Biochemist: The target is a bacterial thioesterase domain-containing protein, and the site mixes hydrophobic side chains with charged groups and exposed backbone. How does a minibinder cover the greasy parts while satisfying the polar ones?

The target sequence: MIWFHKELTLEKINSINKNTLLEHLNINITEIGPDFLVGTMPVNSTTHQPYGVLHGGASCVLAESVGSVASNLILDNKISYAVGQSITANHLRPVSSGLVTAKAQIMHKGRKSHLWEIKITDENDKLVCLSTLTMAIVER

The starting binder: SPSSSGEPVSPAEVERLMAEGEAIADDVERGGDSEEGAERLLALFPDAADLVARAGRASANDLRQAAYIMILEVP

Here is the predicted structure of the unmutated complex.
């Protein structure tokens, strides 16, 4: 497993995301894999664009949020942390309701950077957005 | 104290500890004494000394971040 903490739980992860953008958009971390993290975000009036489909920017927030949480869970936060450096996103399918699911899969775990691939899917497992995220590692 | 026995901390206790840590940070943000805030955080998380032990200078954000880090380390 790539995570710094041996006894990582969803309760711990989600508790630290309170009072952040993740809470405002109801983004929740739902699965901790050996080298990936999964989160969800509702598709509703808080995440819609004006015509009632998921805002592409909200997909970017979801991708960056899950990848950023994942990167910081790899690190000993007493000595370093990760900040977003660059994100790309291809918006491939509209969604009007329900949940979207982001899976952040580690692609490169370097000393100074992490590279994530984030696939966002609808409730039928159809690809909604394909994103890559570079996180820069900063020493305290 | 959540770190006294090494027994796993329940989900409800995780929520309570995080809420208490945030309340400490919120008090300082509203004008409370930062040294008192750091003392309260250390009482809540004794192992946070390296994160908050600055001579009277821990900001509300420093305390909130320390609580976030320490939540991930409870047993």
């Amino acid at each position: 497993m790539i995570w710094f903490h041996k006894e990582l739980t969803l309760e711990k992860i989600n508790s630290i995301n309170k009072n952040t953008l993740l809470e405002h958009l109801n983004i929740n971390i739902t699965e901790i894999g050996p080298d990936f993290l999964v989160g969800t975000m509702p598709v509703n009036s808080t995440t819609h664009q004006p015509y009632g489909v998921l805002h592409g920017g909200a997909s970017c927030v979801l991708a960056e949020s899950v990848g950023s949480v994942a990167s910081n869970l790899i690190l000993d936060n007493k000595i370093s942390y990760a900040v977003g450096q660059s994100i790309t996103a291809n918006h491939l399918r509209p969604v009007s309701s329900g949940l979207v699911t982001a899976k952040a899969q580690i692609m490169h775990k370097g000393r100074k950077s992490h590279l994530w691939e984030i696939k966002i899917t609808d409730e039928n497992d159809k690809l909604v957005c394909l994103s890559t995220l570079t996180m820069a590692i900063v020493e305290r | 104290s959540p770190s006294s026995s090494g027994e796993p901390v329940s989900p409800a206790e995780v929520e309570r500890l995080m809420a208490e840590g945030e309340a400490i940070a919120d008090d300082v943000e509203r004008g409370g004494d930062s040294e008192e805030g750091a003392e309260r955080l250390l009482a809540l998380f004794p192992d946070a000394a390296d994160l908050v032990a600055r001579a009277g200078r821990a900001s509300a954000n420093d305390l909130r971040q320390a609580a976030y880090i320490m939540i991930l380390e409870v047993p």

Structural biologist: The structures and binding outcomes we discuss all come from a prediction model, and none is measured. The binder starts with helices 1 and 4 against the target's K12 and I16, and helices 3 and 4 meeting the target loop that carries K78. Each trial makes one substitution in the incumbent, the best design so far.

Biochemist: Would you expect L72H to loosen the binder's hold?

Structural biologist: No, the predicted hold is about the same. In helix 4, L72 nestles among target H5, K12, I16 and L73, with a backbone hydrogen bond to H5. Histidine gives up that bond, I16 and L73, but still touches H5 and K12 and adds target I13. Binder P75 gains a backbone hydrogen bond to target K12, so gains may offset losses. Leucine stays.

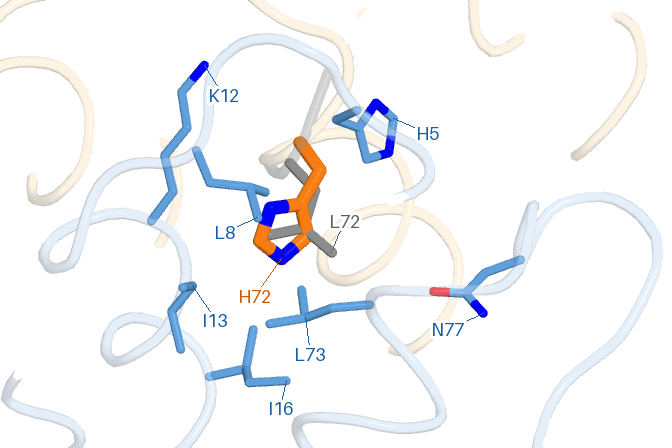
L72H near target H5, K12, I13 and I16, with the old side chain gray, the new one orange and target residues blue. Here and below, any dashes link polar atoms that lie close in one sampled model; only those that persist from model to model count as bonds in the text.

Biochemist: Does P75Q reduce affinity?

Structural biologist: Yes, predicted affinity falls sharply. The terminal proline only grazes target E7 and K12, yet the glutamine variant cannot be placed reliably. Those contacts don't explain it; perhaps proline's rigidity steadies the tail.

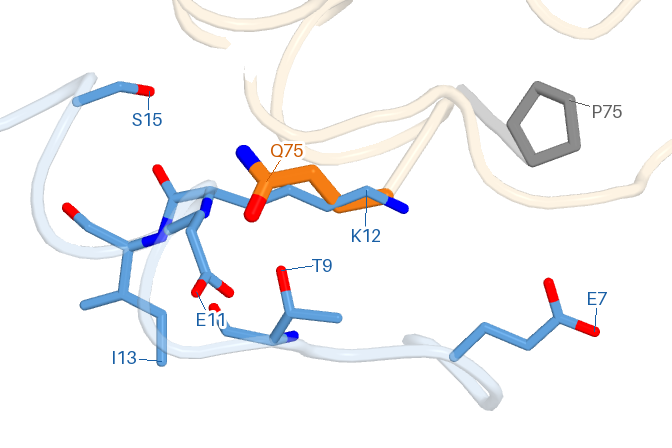
P75Q laid onto the earlier pose, near target E7 and K12.

Biochemist: Might L51K be expected to bind more poorly?

Structural biologist: Yes, much poorer binding is expected. L51, in helix 3, rests against target K78, and with lysine no dependable complex emerges. Replacing a nonpolar neighbour with another positive charge plausibly repels K78.

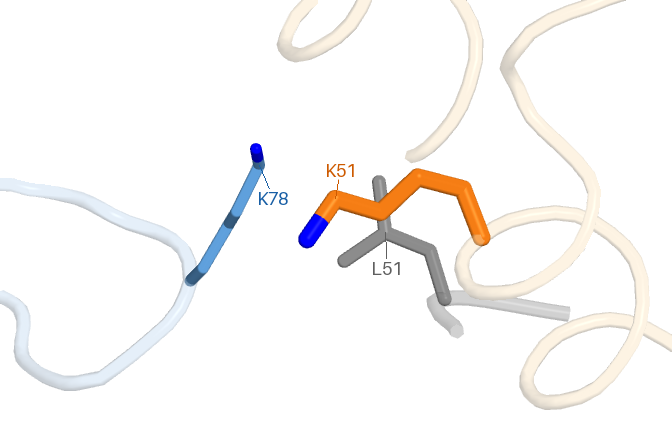
L51K beside target K78.

Biochemist: Would I71D be a stronger or a weaker candidate?

Structural biologist: Far weaker, by prediction. I71, in helix 4, lies against target K12 and I16, whereas the aspartate variant finds no convincing position. Although aspartate could pair with lysine, this spot probably presents the lysine's carbon chain and the isoleucine, where burying a charge is costly.

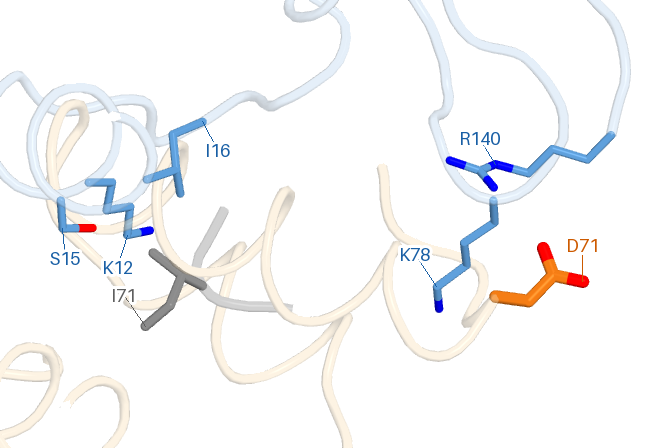
I71D laid onto the earlier pose, near target K12 and I16.

Biochemist: Does M70Q bind more tightly than the incumbent?

Structural biologist: No, modelled binding is much weaker. M70, in helix 4, merely brushes target K78, but glutamine leaves the docking uncertain. So slight a contact offers little explanation, though methionine may support the binder's own fold.

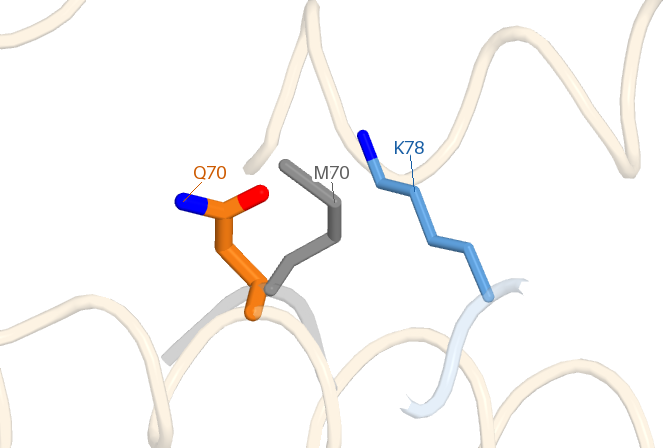
M70Q laid onto the earlier pose, beside target K78.

Biochemist: How would you sort E73F: stronger binder, weaker binder or no change?

Structural biologist: A far weaker predicted binder. E73, in helix 4, touches target H5 and forms a salt bridge with target K78, despite the like charge of target D76 nearby. Phenylalanine yields no trustworthy arrangement. Losing the charge pair, adding a bulky ring, or both may outweigh any relief from repulsion.

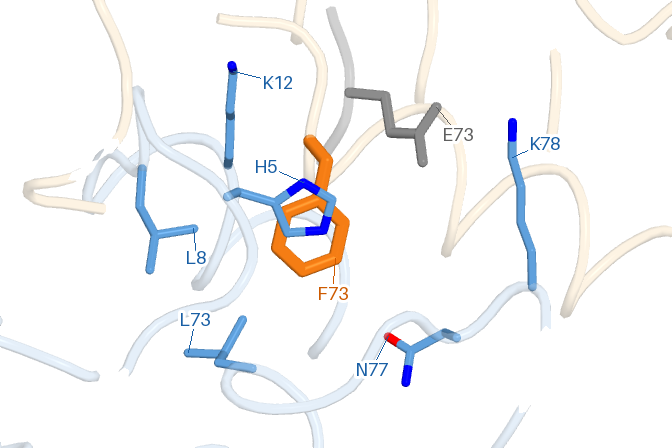
E73F laid onto the earlier pose, near target H5 and K78.

Biochemist: Would you expect P2S to loosen the hold?

Structural biologist: No, the computed hold is essentially unchanged. Neither residue makes a lasting target contact from this N-terminal loop. The starting design remains the incumbent.

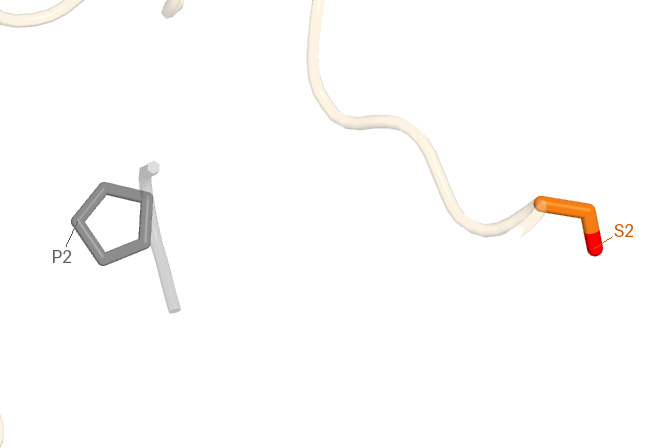
P2S, with the old binder laid onto the new pose and no target residue close enough to draw.

Biochemist: Does Y68R reduce affinity?

Structural biologist: No, predicted affinity increases. Y68, in helix 4, leans on target I16. Arginine keeps that contact and adds hydrogen bonds to the backbone of target I16 and K18. Its carbon chain can cover a hydrophobic surface while its tip donates to carbonyl oxygens, which likely explains the gain. Y68R is carried forward.

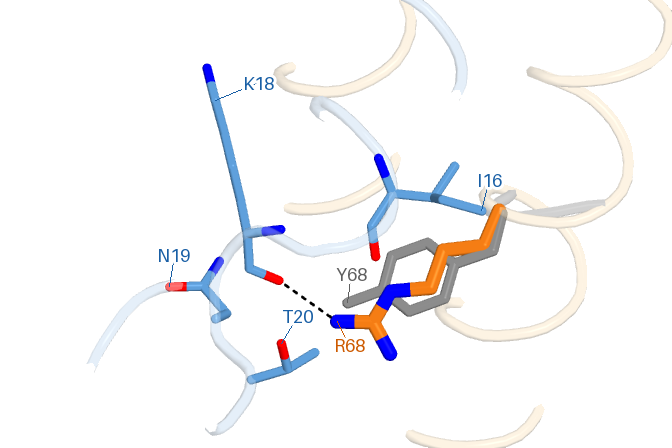
Y68R near target I16, K18 and N19.

Biochemist: Might V14W bind more poorly?

Structural biologist: Yes, poorer binding is expected. V14, in helix 1, contacts target K12. Tryptophan also reaches target S15, but binder P11 loses target E11, binder I71 loses target K12, and binder R68 loses its hydrogen bond to target I16. The large ring seems to push its neighbours out of place. Valine stays.

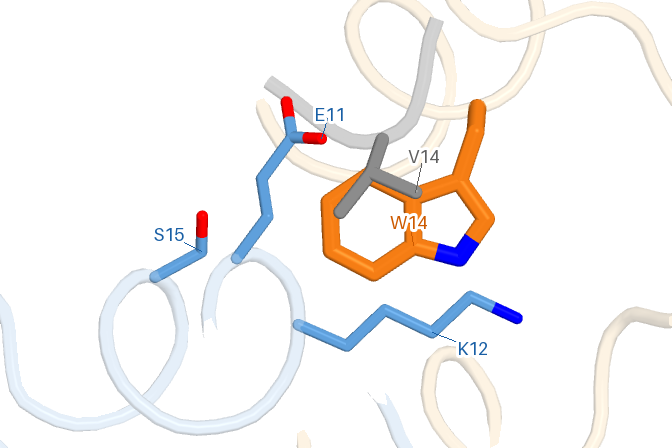
V14W near target E11, K12 and S15.

Biochemist: Would R68D make a stronger or a weaker candidate?

Structural biologist: Much weaker, the prediction suggests, with no reliable placement. Aspartate cannot donate the hydrogen bonds that arginine gives the backbone of target I16 and K18. It is also short and negative, probably a poor match for both the isoleucine and the carbonyl oxygens.

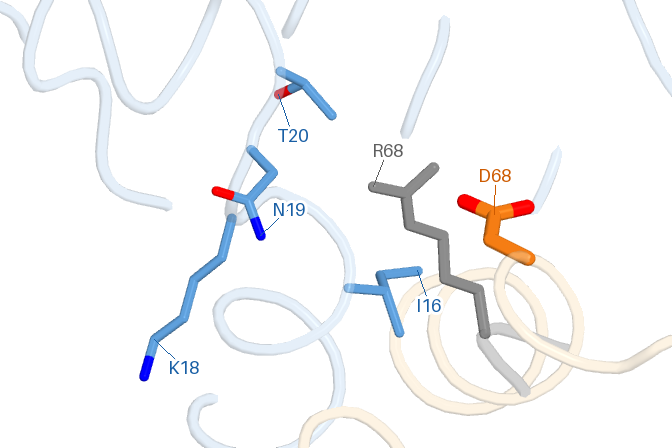
R68D laid onto the earlier pose, near target I16 and K18.

Biochemist: Does V74L bind more tightly than the incumbent?

Structural biologist: Yes, it is predicted to. In the loop after helix 4, leucine keeps valine's backbone hydrogen bond to target K12 but loses the packing against it. Meanwhile, binder E73 trades its salt bridge with target K78 for simple packing. These changes don't readily explain the improvement. V74L joins Y68R in the incumbent.

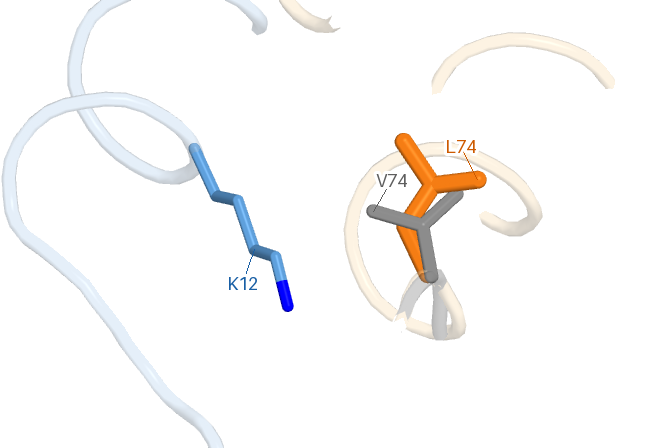
V74L beside target K12.

Biochemist: Where does V14I belong: stronger, weaker or no change?

Structural biologist: No real change in predicted binding. In this incumbent, valine touches target E11 and K12, and isoleucine does the same. There appears to be room for one more carbon, but no reward for it, so valine stays.

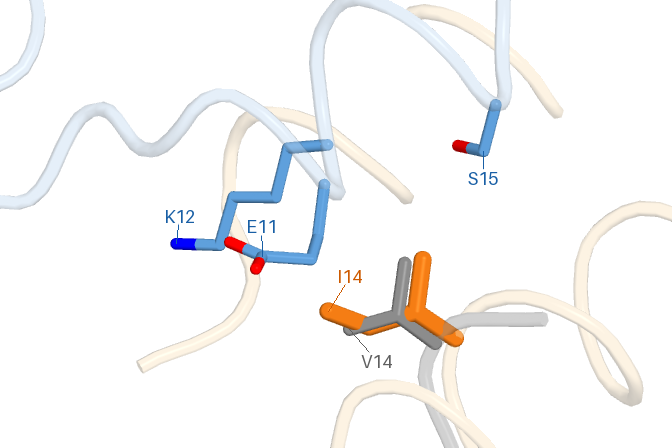
V14I near target E11, K12 and S15.

Biochemist: Would you expect L72T to loosen the hold?

Structural biologist: Yes, the modelled hold loosens greatly. Leucine's contacts with target H5, K12, I16 and L73 dwindle to glancing touches on H5 and I16, and its backbone hydrogen bond goes. A new hydrogen bond from binder E73 to target H5 does not compensate. Since histidine is tolerated here, threonine is probably too short to fill the space.

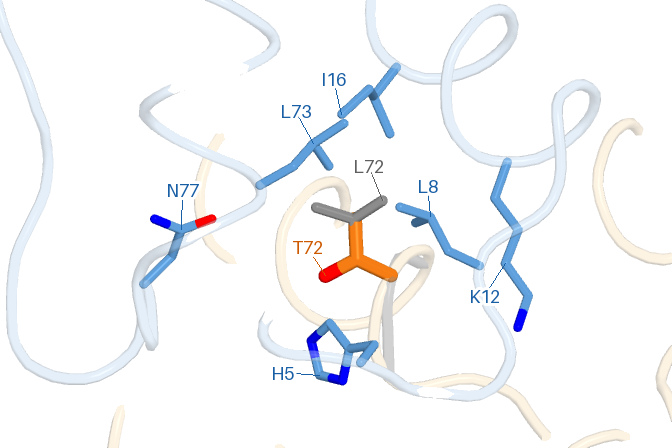
L72T near target H5, K12, I16 and L73.

Biochemist: Does D47E reduce affinity?

Structural biologist: No, computed affinity seems steady. D47, in helix 3, only skims target K78, and glutamate makes no consistent contact. The position looks peripheral, and the incumbent stands.

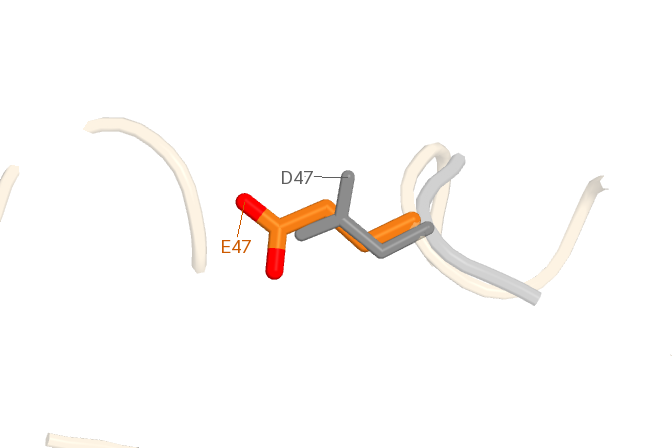
D47E, with no target residue close enough to draw.

Biochemist: Might E22K bind more poorly?

Structural biologist: Yes, weaker binding is expected. E22, in helix 1, hydrogen-bonds to target N19 in the starting design, but in the incumbent it hardly reaches target K18 and N19. Lysine settles against N19, yet its positive charge near K18 may cost more than that contact earns. It is not kept.

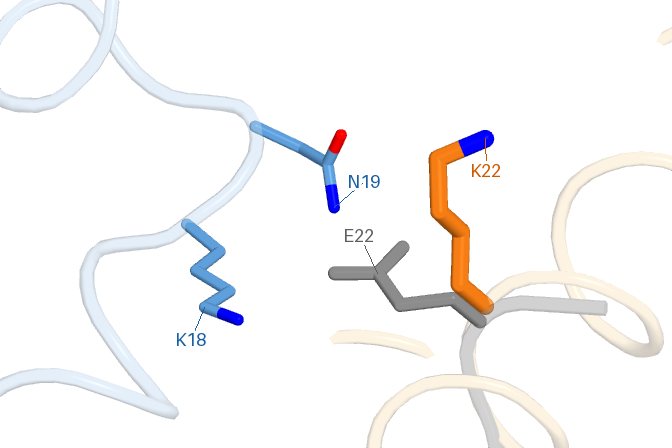
E22K beside target K18 and N19.

Biochemist: Would R68K be a stronger or a weaker candidate?

Structural biologist: Neither; it is predicted to be about equivalent. Lysine still covers target I16 and bonds to its backbone, but loses the bond to target K18. Elsewhere, target K78 gains a contact with binder I69 and regains its salt bridge with binder E73. Either long hydrogen-bond donor seems to serve, and arginine stays.

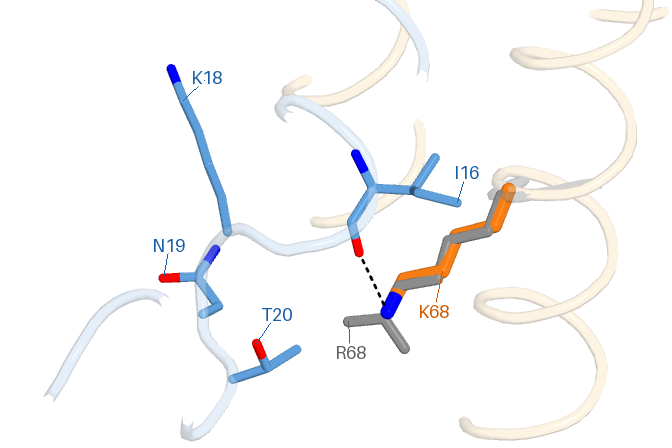
R68K near target I16, K18 and N19.

Biochemist: Does E22L bind more tightly than the incumbent?

Structural biologist: Yes, modelled binding is tighter. Leucine lies against target K18 and N19, which glutamate scarcely meets. Binder Q65 also regains a hydrogen bond to target R140, and binder I69 picks up target K78. Given the lysine result, this position seems to reward packing that brings no positive charge. E22L is carried forward.

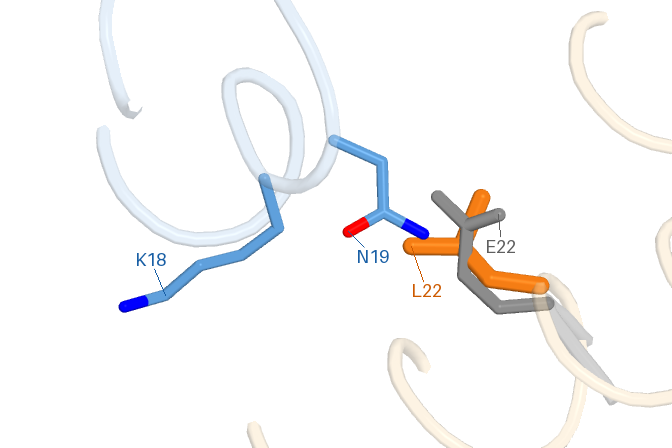
E22L beside target K18 and N19.

Biochemist: How would you sort A58P: stronger, weaker or no change?

Structural biologist: No appreciable change is predicted. Neither alanine nor proline engages the target steadily from this loop, which apparently accepts the stiffer residue. Alanine stays.

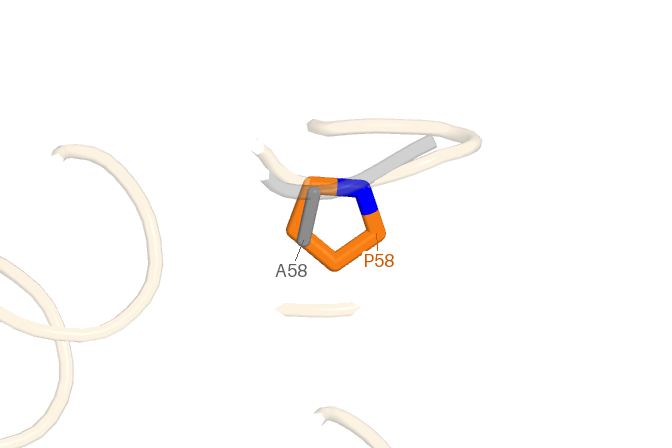
A58P, with no target residue close enough to draw.

Biochemist: Which design is best overall?

Structural biologist: The one combining E22L, Y68R and V74L. It is predicted to bind far better than the start, and its interface is modelled with confidence.

Its sequence: SPSSSGEPVSPAEVERLMAEGLAIADDVERGGDSEEGAERLLALFPDAADLVARAGRASANDLRQAARIMILELP

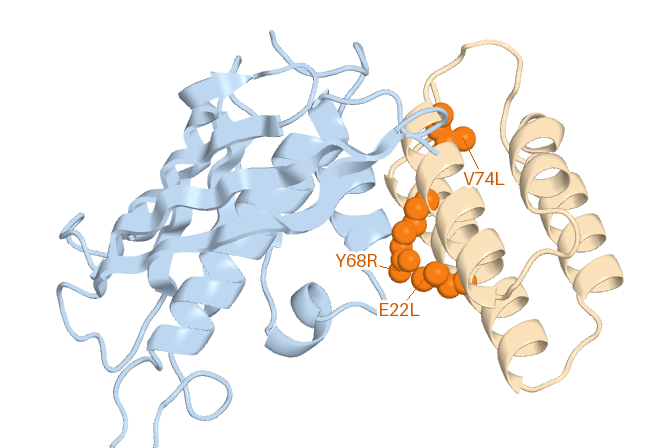
The whole final complex, with the target pale blue, the binder pale orange and the side chains changed by E22L, Y68R and V74L as orange spheres.

Biochemist: What does this target want from a binder?

Structural biologist: The predictions favor nonpolar cover for target I16 and the stem of target K12, supplied by binder V14, M18, I71 and L72. Position 72 appears to need reach, from leucine or histidine, while 14 suits valine or isoleucine. At 68, they favor arginine or lysine, which can both cover target I16 and donate to the target backbone. Around the edge, they favor leucine at 22 and 74, and keeping binder L51, M70, E73 and P75, although each of those four is compared with only one alternative.

They disfavor aspartate at 68 or 71, threonine at 72, large rings at 14 or 73, and lysine at 22 or 51, where it faces the target's own lysines. Positive charge seems useful where it meets backbone oxygens, so each charge is best judged by its immediate neighbours.